Reshaping a nanobody against a nematode phosphatase

A tyrosine projects from a helix of the target, a protein-tyrosine-phosphatase from the Meloidogyne incognita group, and the binder, a nanobody, sits over it and its neighbours.

Target sequence: MSLEESKLHQLGITHCVDATNIPNTKRFQGIDYLYVPIDDSLNVDVTKYFQGVADFVRGAKQKGGKTVIYCAAGISRAATLTIMTLVINEGLTLREAYYTVVSARPIIAPNLAFWRQMIAWENEKNGKTTVHLLKGMRNFDIMV

Starting binder: EVQLVESGGGLVQAGGSLRLSCVASGISFIRYAAAWYRQPPGNERDWVATIVRLSKFYADSVKGRFTVSRDNAKNTLYLQMNSLEPEDTATYYCWDVFRNIWGQGTLVTVSS

This is the structural model for those sequences.
């Protein structure tokens, strides 16, 4: 959660996507930042950030860099942005991207509004959906 | 009954290679994500690699040395491990991510 300059350097991180929505955080020299000022709430429009975050990550990779995407807990906002970055940059379906991220970090749990927005994005861009939310179930126990 | 069985572990010198296999019975790996994890002695399980359809993903510590693959006809997931280091010593597990089913593990020991 708290990122120190020495740890970022050790990991080879050159770019950060900061989705904490915490003002006045320390910025380390030599690291490029993209701020995504969203809360982990049901009334937040996250869709408008998907392409910009994906482009930022792709640009970093093209320069030989590495990007970390983070929020406070790393389970909803950062997970959502990471999933959609894989969809956009790697051409994965939403289902494939979700399974990729959860396979590496099993604790991720995008909130219901973020799930609805990711599903809507996939439907709008591809004319199909690969993840469905089941009635009467908790948001995090989706059938894919 | 659904089971995952890993094999191919053993003792190997640093710099050597091993190929791990994970055979599924009662299910098919073909449709969804399958992953390799490892648990070094006295430590927690760490993610190693994931295969989703044709896409492959790796932990930074193994990129360029390990390759995940699968053979749909044999219902088998593979992990090819090259340029092994003592730090790769661990019990390796396969995981059917969709069904949340783990294998029993296969021990890999890399001696210096």
């Amino acid at each position: 959660m708290s990122l120190e300059e020495s740890k970022l350097h050790q990991l080879g991180i050159t770019h950060c996507v900061d989705a904490t929505n915490i003002p006045n955080t320390k910025r380390f020299q030599g690291i490029d930042y993209l701020y995504v000022p969203i809360d982990d709430s049901l009334n937040v429009d996250v869709t408008k950030y998907f392409q910009g975050v994906a482009d930022f990550v792709r640009g970093a990779k093209q320069k030989g860099g590495k990007t970390v995407i983070y929020c406070a807990a790393g389970i909803s906002r950062a997970a959502t942005l990471t999933i959609m970055t894989l969809v956009i940059n790697e051409g994965l379906t939403l289902r494939e991207a979700y399974y990729t991220v959860v396979s590496a970090r099993p604790i991720i749990a995008p909130n219901l509004a973020f799930w609805r927005q990711m599903i809507a994005w996939e439907n709008e861009k591809n004319g199909k959906t690969t993840v469905h939310l089941l009635k009467g179930m908790r948001n995090f126990d989706i059938m894919v | 009954e659904v089971q995952l069985v890993e094999s191919g572990g053993g003792l190997v010198q640093a710099g050597g290679s091993l190929r791990l296999s994970c055979v599924a019975s009662g299910i098919s790996f073909i449709r969804y994500a399958a992953a390799w994890y490892r648990q070094p002695p006295g430590n927690e399980r760490d993610w190693v690699a994931t295969i989703v359809r044709l896409s492959k993903f790796y932990a930074d510590s193994v990129k360029g040395r390990f390759t995940v693959s699968r053979d749909n006809a044999k219902n088998t997931l593979y992990l090819q491990m090259n340029s092994l280091e003592p730090e790769d010593t661990a019990t390796y597990y396969c995981w059917d991510v969709f069904r949340n089913i783990w294998g029993q593990g296969t021990l890999v020991t890399v001696s210096s």

Numbering runs sequentially along each chain, without an antibody scheme. The tyrosine is target Tyr99, initially touched by binder Ala33, Val97 and Phe98. CDR1, CDR2 and CDR3 are the binder's variable loops, supported by its framework. Every structure here, like every gain or loss in binding, is computed rather than measured. Each step mutates the running best, beginning with the starting binder.

1. Problem: True or false: F57S with W95L would boost the binder's predicted affinity for the target. Solution: False; it falls sharply, and the starting binder stays. Binder Phe57 in CDR2 rests against target Thr100, and Trp95 in CDR3 against target Ser103 and Pro106. With both rings gone, the variant cannot be placed reliably. Lost packing is a plausible cause, but either mutation could be responsible.

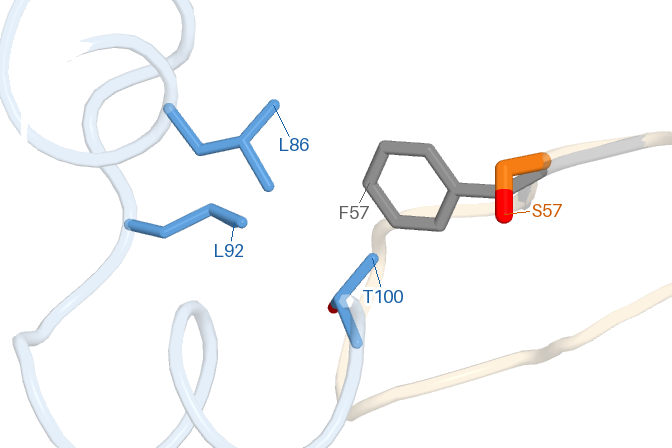
F57S overlaid on the earlier pose near target Leu86, Leu92 and Thr100, with the old side chain gray, the new one orange and target residues blue. Here and below, any dashes link polar atoms that lie close in one sampled model; the text goes by what most predictions agree on, which may be fewer bonds.

2. Problem: How does Y32N change affinity for the target? Solution: It is predicted to raise it, and the mutation is kept. In CDR1, binder Tyr32 both packs against and hydrogen-bonds to target Arg95. Asparagine keeps only the bond, suggesting that the ring is dispensable. Elsewhere, binder Val52 and Phe57 gain contact with target Leu92 and Leu86 respectively, perhaps outweighing a new approach of like charges between binder Lys63 and target Lys66.

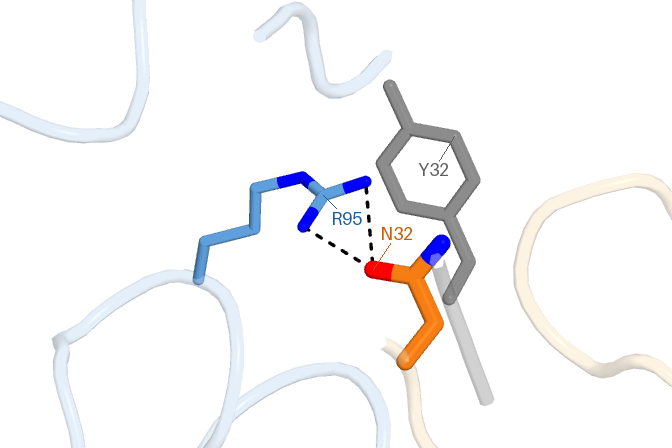
Y32N beside target Arg95.

3. Problem: Claim: the F57A variant is a better binder than the running best. Agree or disagree? Solution: Disagree; it is predicted to bind far worse and is dropped. Binder Phe57 spans target Leu86 and Thr100, whereas the alanine variant finds no dependable pose. A lone methyl group probably cannot cover that surface.

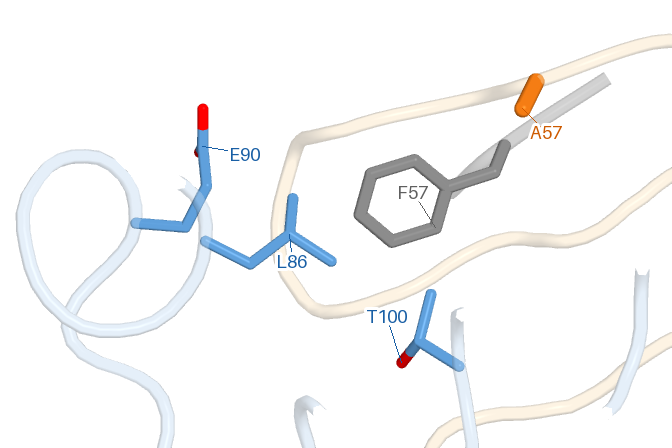
F57A with target Leu86, Glu90 and Thr100.

4. Problem: Does the variant with V52N, S55R and F98L bind the target more tightly than the running best? Solution: Yes, predicted binding is tighter, and all three carry forward. In CDR2, binder Asn52 keeps valine's contact with target Leu92 but trades packing against Glu96 for a hydrogen bond to Thr100. Binder Arg55 replaces serine's hydrogen bond to target Glu90 with packing and a salt bridge, although it nears the positive target Lys61. In CDR3, Leu98 retains target Arg95 and Tyr99 but loses Val144. Binder Leu54 also gains contact with target Leu92. The new polar pairings may help, but this step isolates none of them.

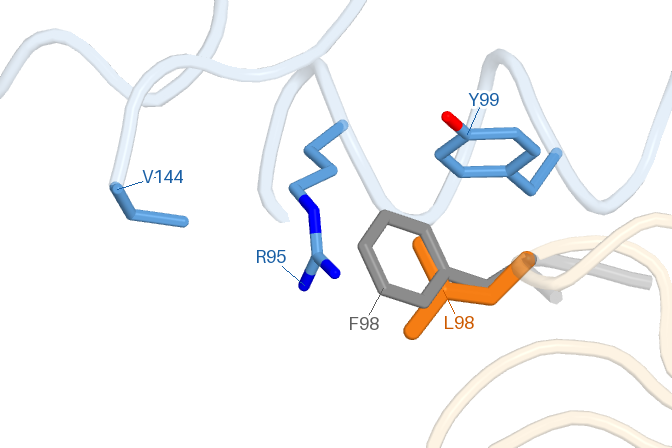
F98L with target Arg95, Tyr99 and Val144.

5. Problem: True or false: F57V would boost the binder's affinity. Solution: False; computed affinity goes down, so binder Phe57 stays. Its ring lies against target Thr100, which valine only grazes. Being hydrophobic seems insufficient here without enough reach.

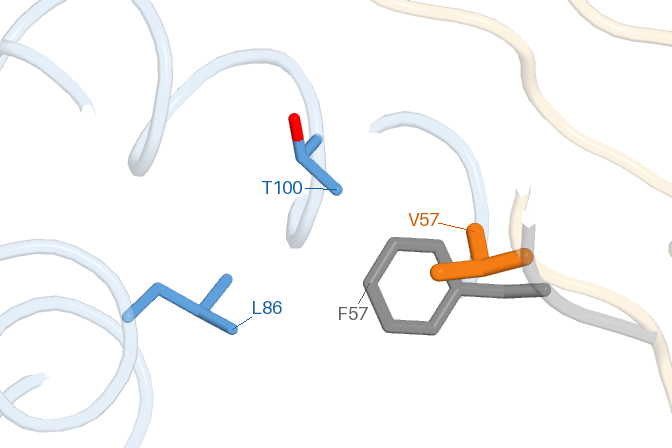
F57V with target Leu86 and Thr100.

6. Problem: How does T50P change affinity for the target? Solution: It is predicted to lower it greatly and is discarded. Binder Thr50 in CDR2 touches target Ser103 and hydrogen-bonds to it; the proline variant has no trustworthy placement. Proline lacks the hydroxyl and constrains the backbone, and either effect could explain the loss.

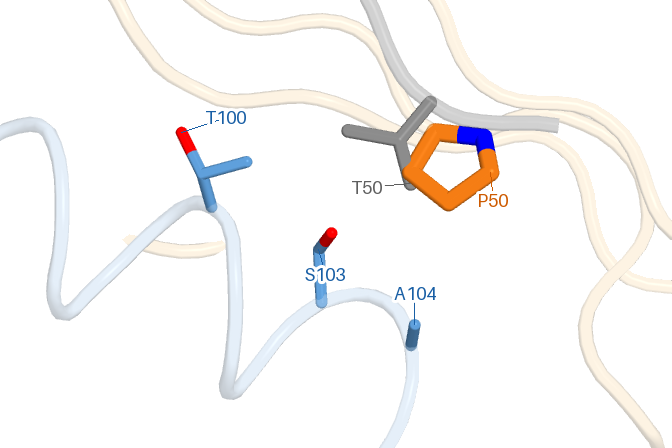
T50P overlaid on the earlier pose, with target Thr100, Ser103 and Ala104.

7. Problem: Claim: the A33Y variant binds better than the running best. Agree or disagree? Solution: Disagree; modelled binding is much worse, and alanine remains. Binder Ala33 in CDR1 touches target Tyr99, while tyrosine touches both Tyr99 and Glu96. The contacts alone do not explain the drop, although a large ring might crowd this spot.

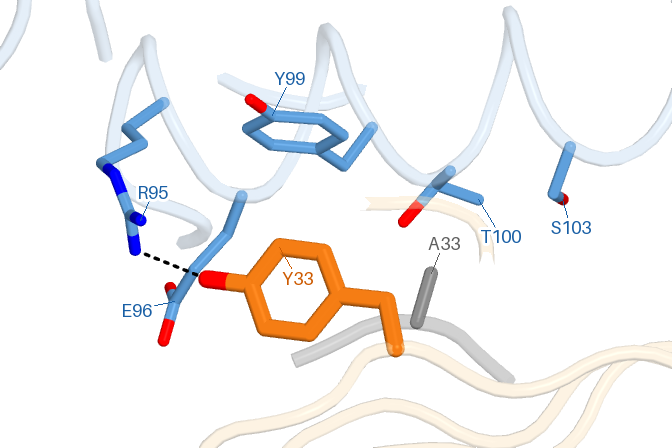
A33Y with target Arg95, Glu96, Tyr99, Thr100 and Ser103.

8. Problem: Does the variant with N52V and L54E bind more tightly than the running best? Solution: No; predicted binding is far weaker, and neither is kept. Binder Val52 lies against target Glu96 and Thr100, giving up asparagine's hydrogen bond to Thr100 and contact with Leu92. Binder Leu54 also touches target Leu92, but its glutamate replacement finds no lasting partner. Binder Arg53 loses a hydrogen bond to the backbone of target Gly91. These losses apparently outweigh binder Arg55 bonding to the backbone of target Glu90 and moving clear of Lys61.

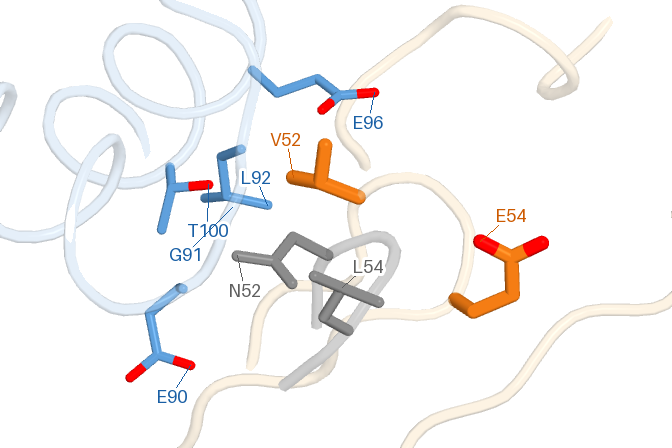
N52V and L54E with target Glu90, Gly91, Leu92, Glu96 and Thr100.

9. Problem: True or false: W95F would raise the binder's affinity. Solution: False; predicted affinity drops steeply, and tryptophan stays. Binder Trp95 covers target Ser103 and Pro106, and with phenylalanine no convincing complex emerges. An aromatic ring alone seems inadequate, so tryptophan's broader surface may be what matters.

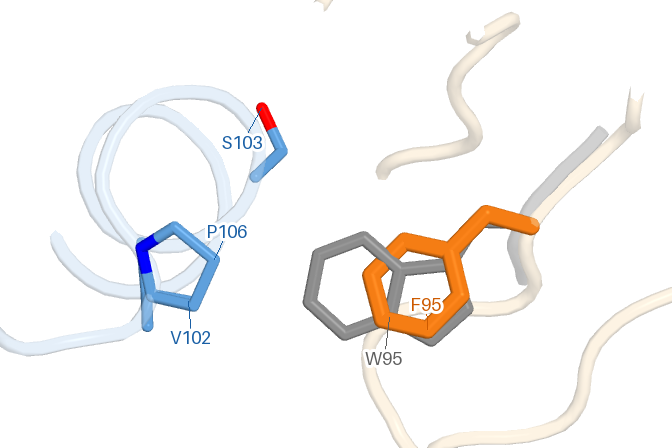
W95F with target Val102, Ser103 and Pro106.

10. Problem: How does N52R change affinity for the target? Solution: It lowers computed affinity greatly and is rejected. Binder Asn52 touches target Leu92 and hydrogen-bonds to Thr100, while the arginine variant cannot be positioned with confidence. Arginine also donates hydrogen bonds, but it is probably too long for this space.

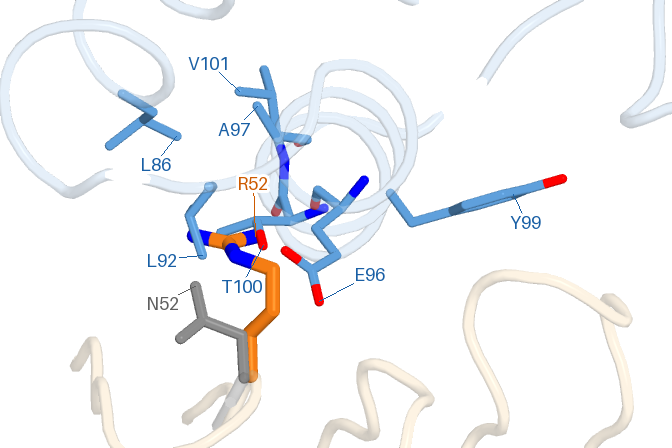
N52R overlaid on the earlier pose, with target residues including Leu92, Glu96 and Thr100.

11. Problem: Claim: R53Q with F57N makes a better binder than the running best. Agree or disagree? Solution: Disagree; the pair is predicted to bind far worse and is set aside. Binder Arg53 in CDR2 packs against target Glu96, forms a salt bridge with it and bonds to the Gly91 backbone. Glutamine removes that charge, while Asn57 removes the ring lying against target Thr100. No reliable pose results, and the two effects cannot be separated.

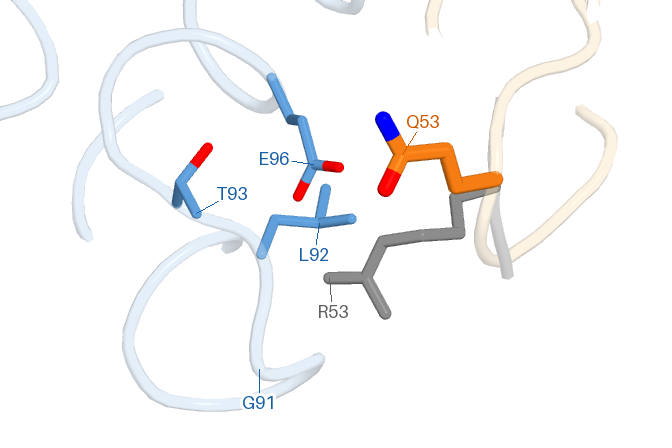
R53Q overlaid on the earlier pose, with target Gly91, Leu92, Thr93 and Glu96.

12. Problem: Does the L98E variant bind the target more tightly than the running best? Solution: Yes, it is predicted to, and it becomes the running best. Binder Leu98 leans against target Arg95 and Tyr99. Glutamate preserves the Tyr99 contact and forms a salt bridge with Arg95. Pairing with that positive charge probably offers more than merely touching it.

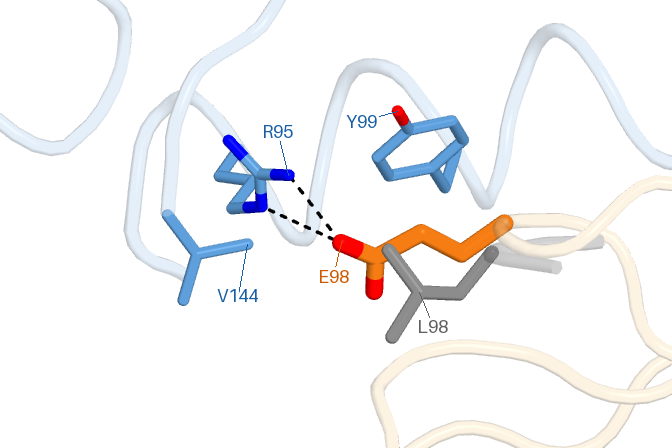
L98E with target Arg95, Tyr99 and Val144.

13. Problem: True or false: F57L with E98D would boost affinity. Solution: False; modelled affinity falls a long way, and both are dropped. The variant has no dependable pose from which to read contacts. Leucine may cover target Thr100 less well than binder Phe57 does, and aspartate may be too short to match binder Glu98 at target Arg95 and Tyr99. Either could account for the result.

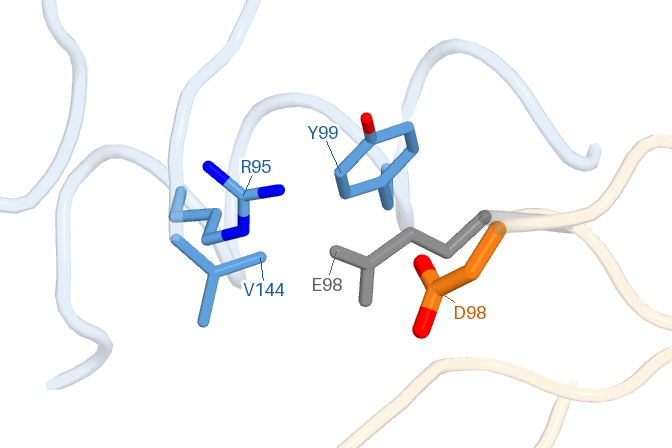
E98D overlaid on the earlier pose, with target Arg95, Tyr99 and Val144.

14. Problem: How does N52V alone change affinity? Solution: It is expected to lower it, so binder Asn52 stays. Valine again exchanges the hydrogen bond to target Thr100 for packing against Glu96 and Thr100. Binder Leu54 loses target Leu92, while binder Arg55 picks it up, bonds to the backbone of target Glu90 and leaves Lys61. The Thr100 bond appears valuable. The larger drop in step 8 suggests an added cost from L54E, although that design also differs at position 98.

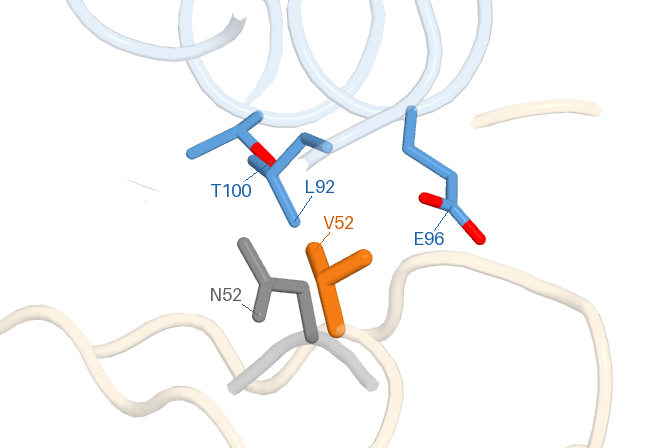
N52V with target Leu92, Glu96 and Thr100.

15. Problem: Claim: A33V with F57M makes a better binder than the running best. Agree or disagree? Solution: Agree, predicted binding improves, and both are kept. The partners are unchanged: binder Val33 meets target Tyr99, and binder Met57 meets target Thr100. Valine may fill space without tyrosine's bulk, and flexible methionine may retain phenylalanine's reach. The contacts do not explain the gain, and neither mutation can be credited alone.

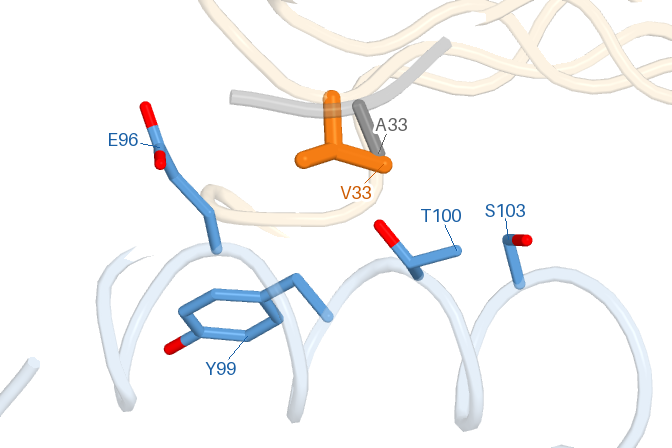
A33V with target Glu96, Tyr99, Thr100 and Ser103.

16. Problem: Does the variant with V33W, T50M and W95V bind more tightly than the running best? Solution: No; computed binding is much weaker, and none carries forward. Its placement is uncertain, but each mutation is suspect. Binder Trp33 may crowd target Tyr99, Met50 lacks the hydroxyl for bonding to target Ser103, and Val95 offers far less surface to target Ser103 and Pro106.

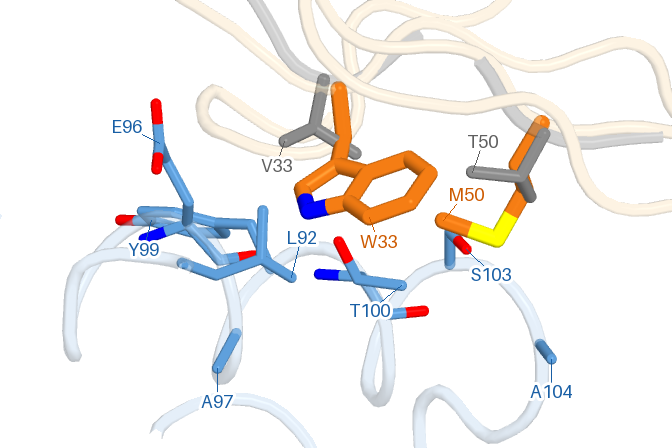
V33W and T50M overlaid on the earlier pose, with target residues including Tyr99, Thr100 and Ser103.

17. Problem: True or false: N52Q would increase affinity for the target. Solution: False; predicted affinity declines sharply, and asparagine is retained. Glutamine loses the hydrogen bond and only brushes target Leu92, Glu96 and Thr100. Binder Arg53 loses its bond to target Gly91 and its packing against Glu96, binder Leu54 leaves target Leu92, and binder Lys63 nears target Lys66. One extra methylene seems enough to unsettle CDR2.

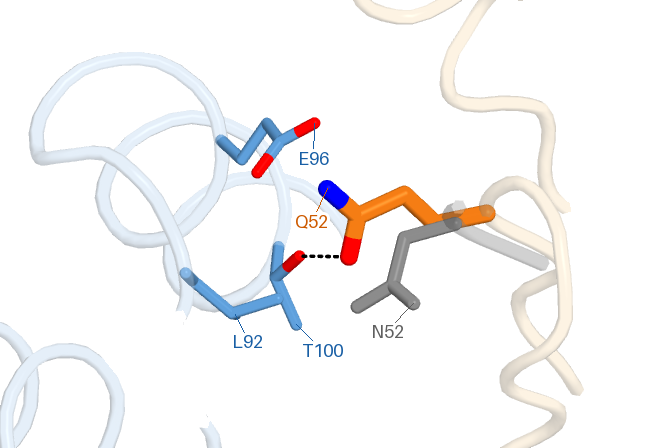
N52Q with target Leu92, Glu96 and Thr100.

18. Problem: How does R53I change affinity for the target? Solution: It is predicted to reduce it severely and is not kept. Isoleucine merely skims target Leu92 and Glu96, forfeiting arginine's salt bridge to Glu96 and bond to the Gly91 backbone. Binder Leu54 gains contact with target Glu90, while binder Lys63 approaches the like-charged target Lys66. Arginine's charge and reach probably both matter.

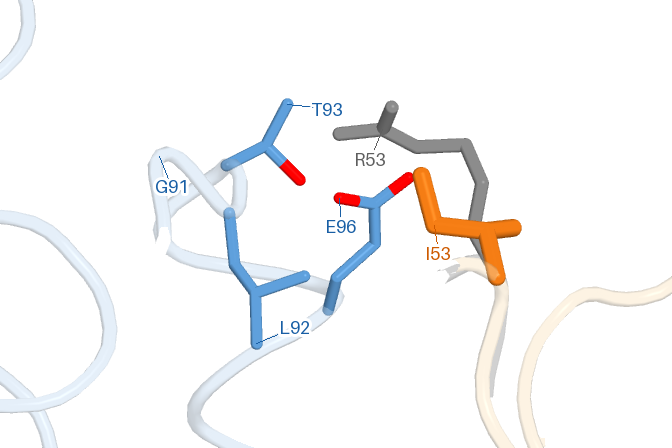
R53I with target Gly91, Leu92, Thr93 and Glu96.

The overall best comes from step 15 and differs from the start by Y32N, A33V, V52N, S55R, F57M and F98E. It is predicted to bind far better than the starting binder, with a confidently modelled interface.

Final binder: EVQLVESGGGLVQAGGSLRLSCVASGISFIRNVAAWYRQPPGNERDWVATINRLRKMYADSVKGRFTVSRDNAKNTLYLQMNSLEPEDTATYYCWDVERNIWGQGTLVTVSS

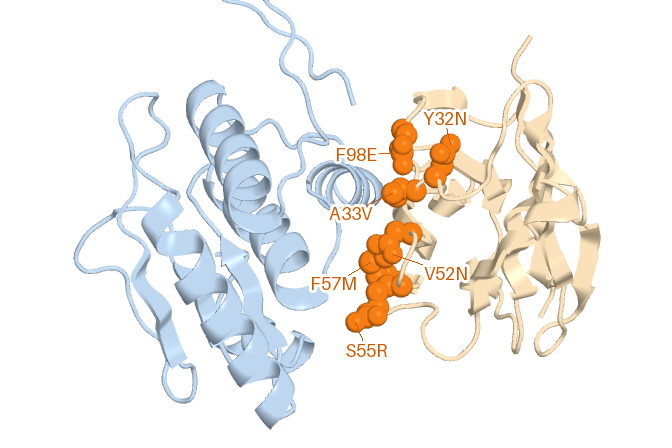
The whole final complex, with the target pale blue, the binder pale orange and side chains that differ from the start as orange spheres.

The predictions favor a binder that packs along the target helix and complements nearby charges. Binder Arg53 pairs with target Glu96, and binder Glu98 with target Arg95. Binder Arg55 and Asp60 pair with target Glu90 and Lys66, though neither is tested alone. At target Thr100, the favored partners are a short hydrogen-bonding amide, Asn52, and a long hydrophobic side chain, methionine or phenylalanine, at position 57.

Around target Ser103, the predictions favor keeping binder Thr50 with its hydroxyl and Trp95 with its broad ring, alongside the unvaried Tyr37, Trp47 and Val97. A small hydrophobic residue at binder position 33 suits target Tyr99, and binder Leu54 covers target Leu92. The predictions disfavor a large ring at binder position 33, proline at 50, longer or nonpolar replacements at 52, loss of arginine at 53, short side chains at 57 and smaller substitutes for tryptophan at 95.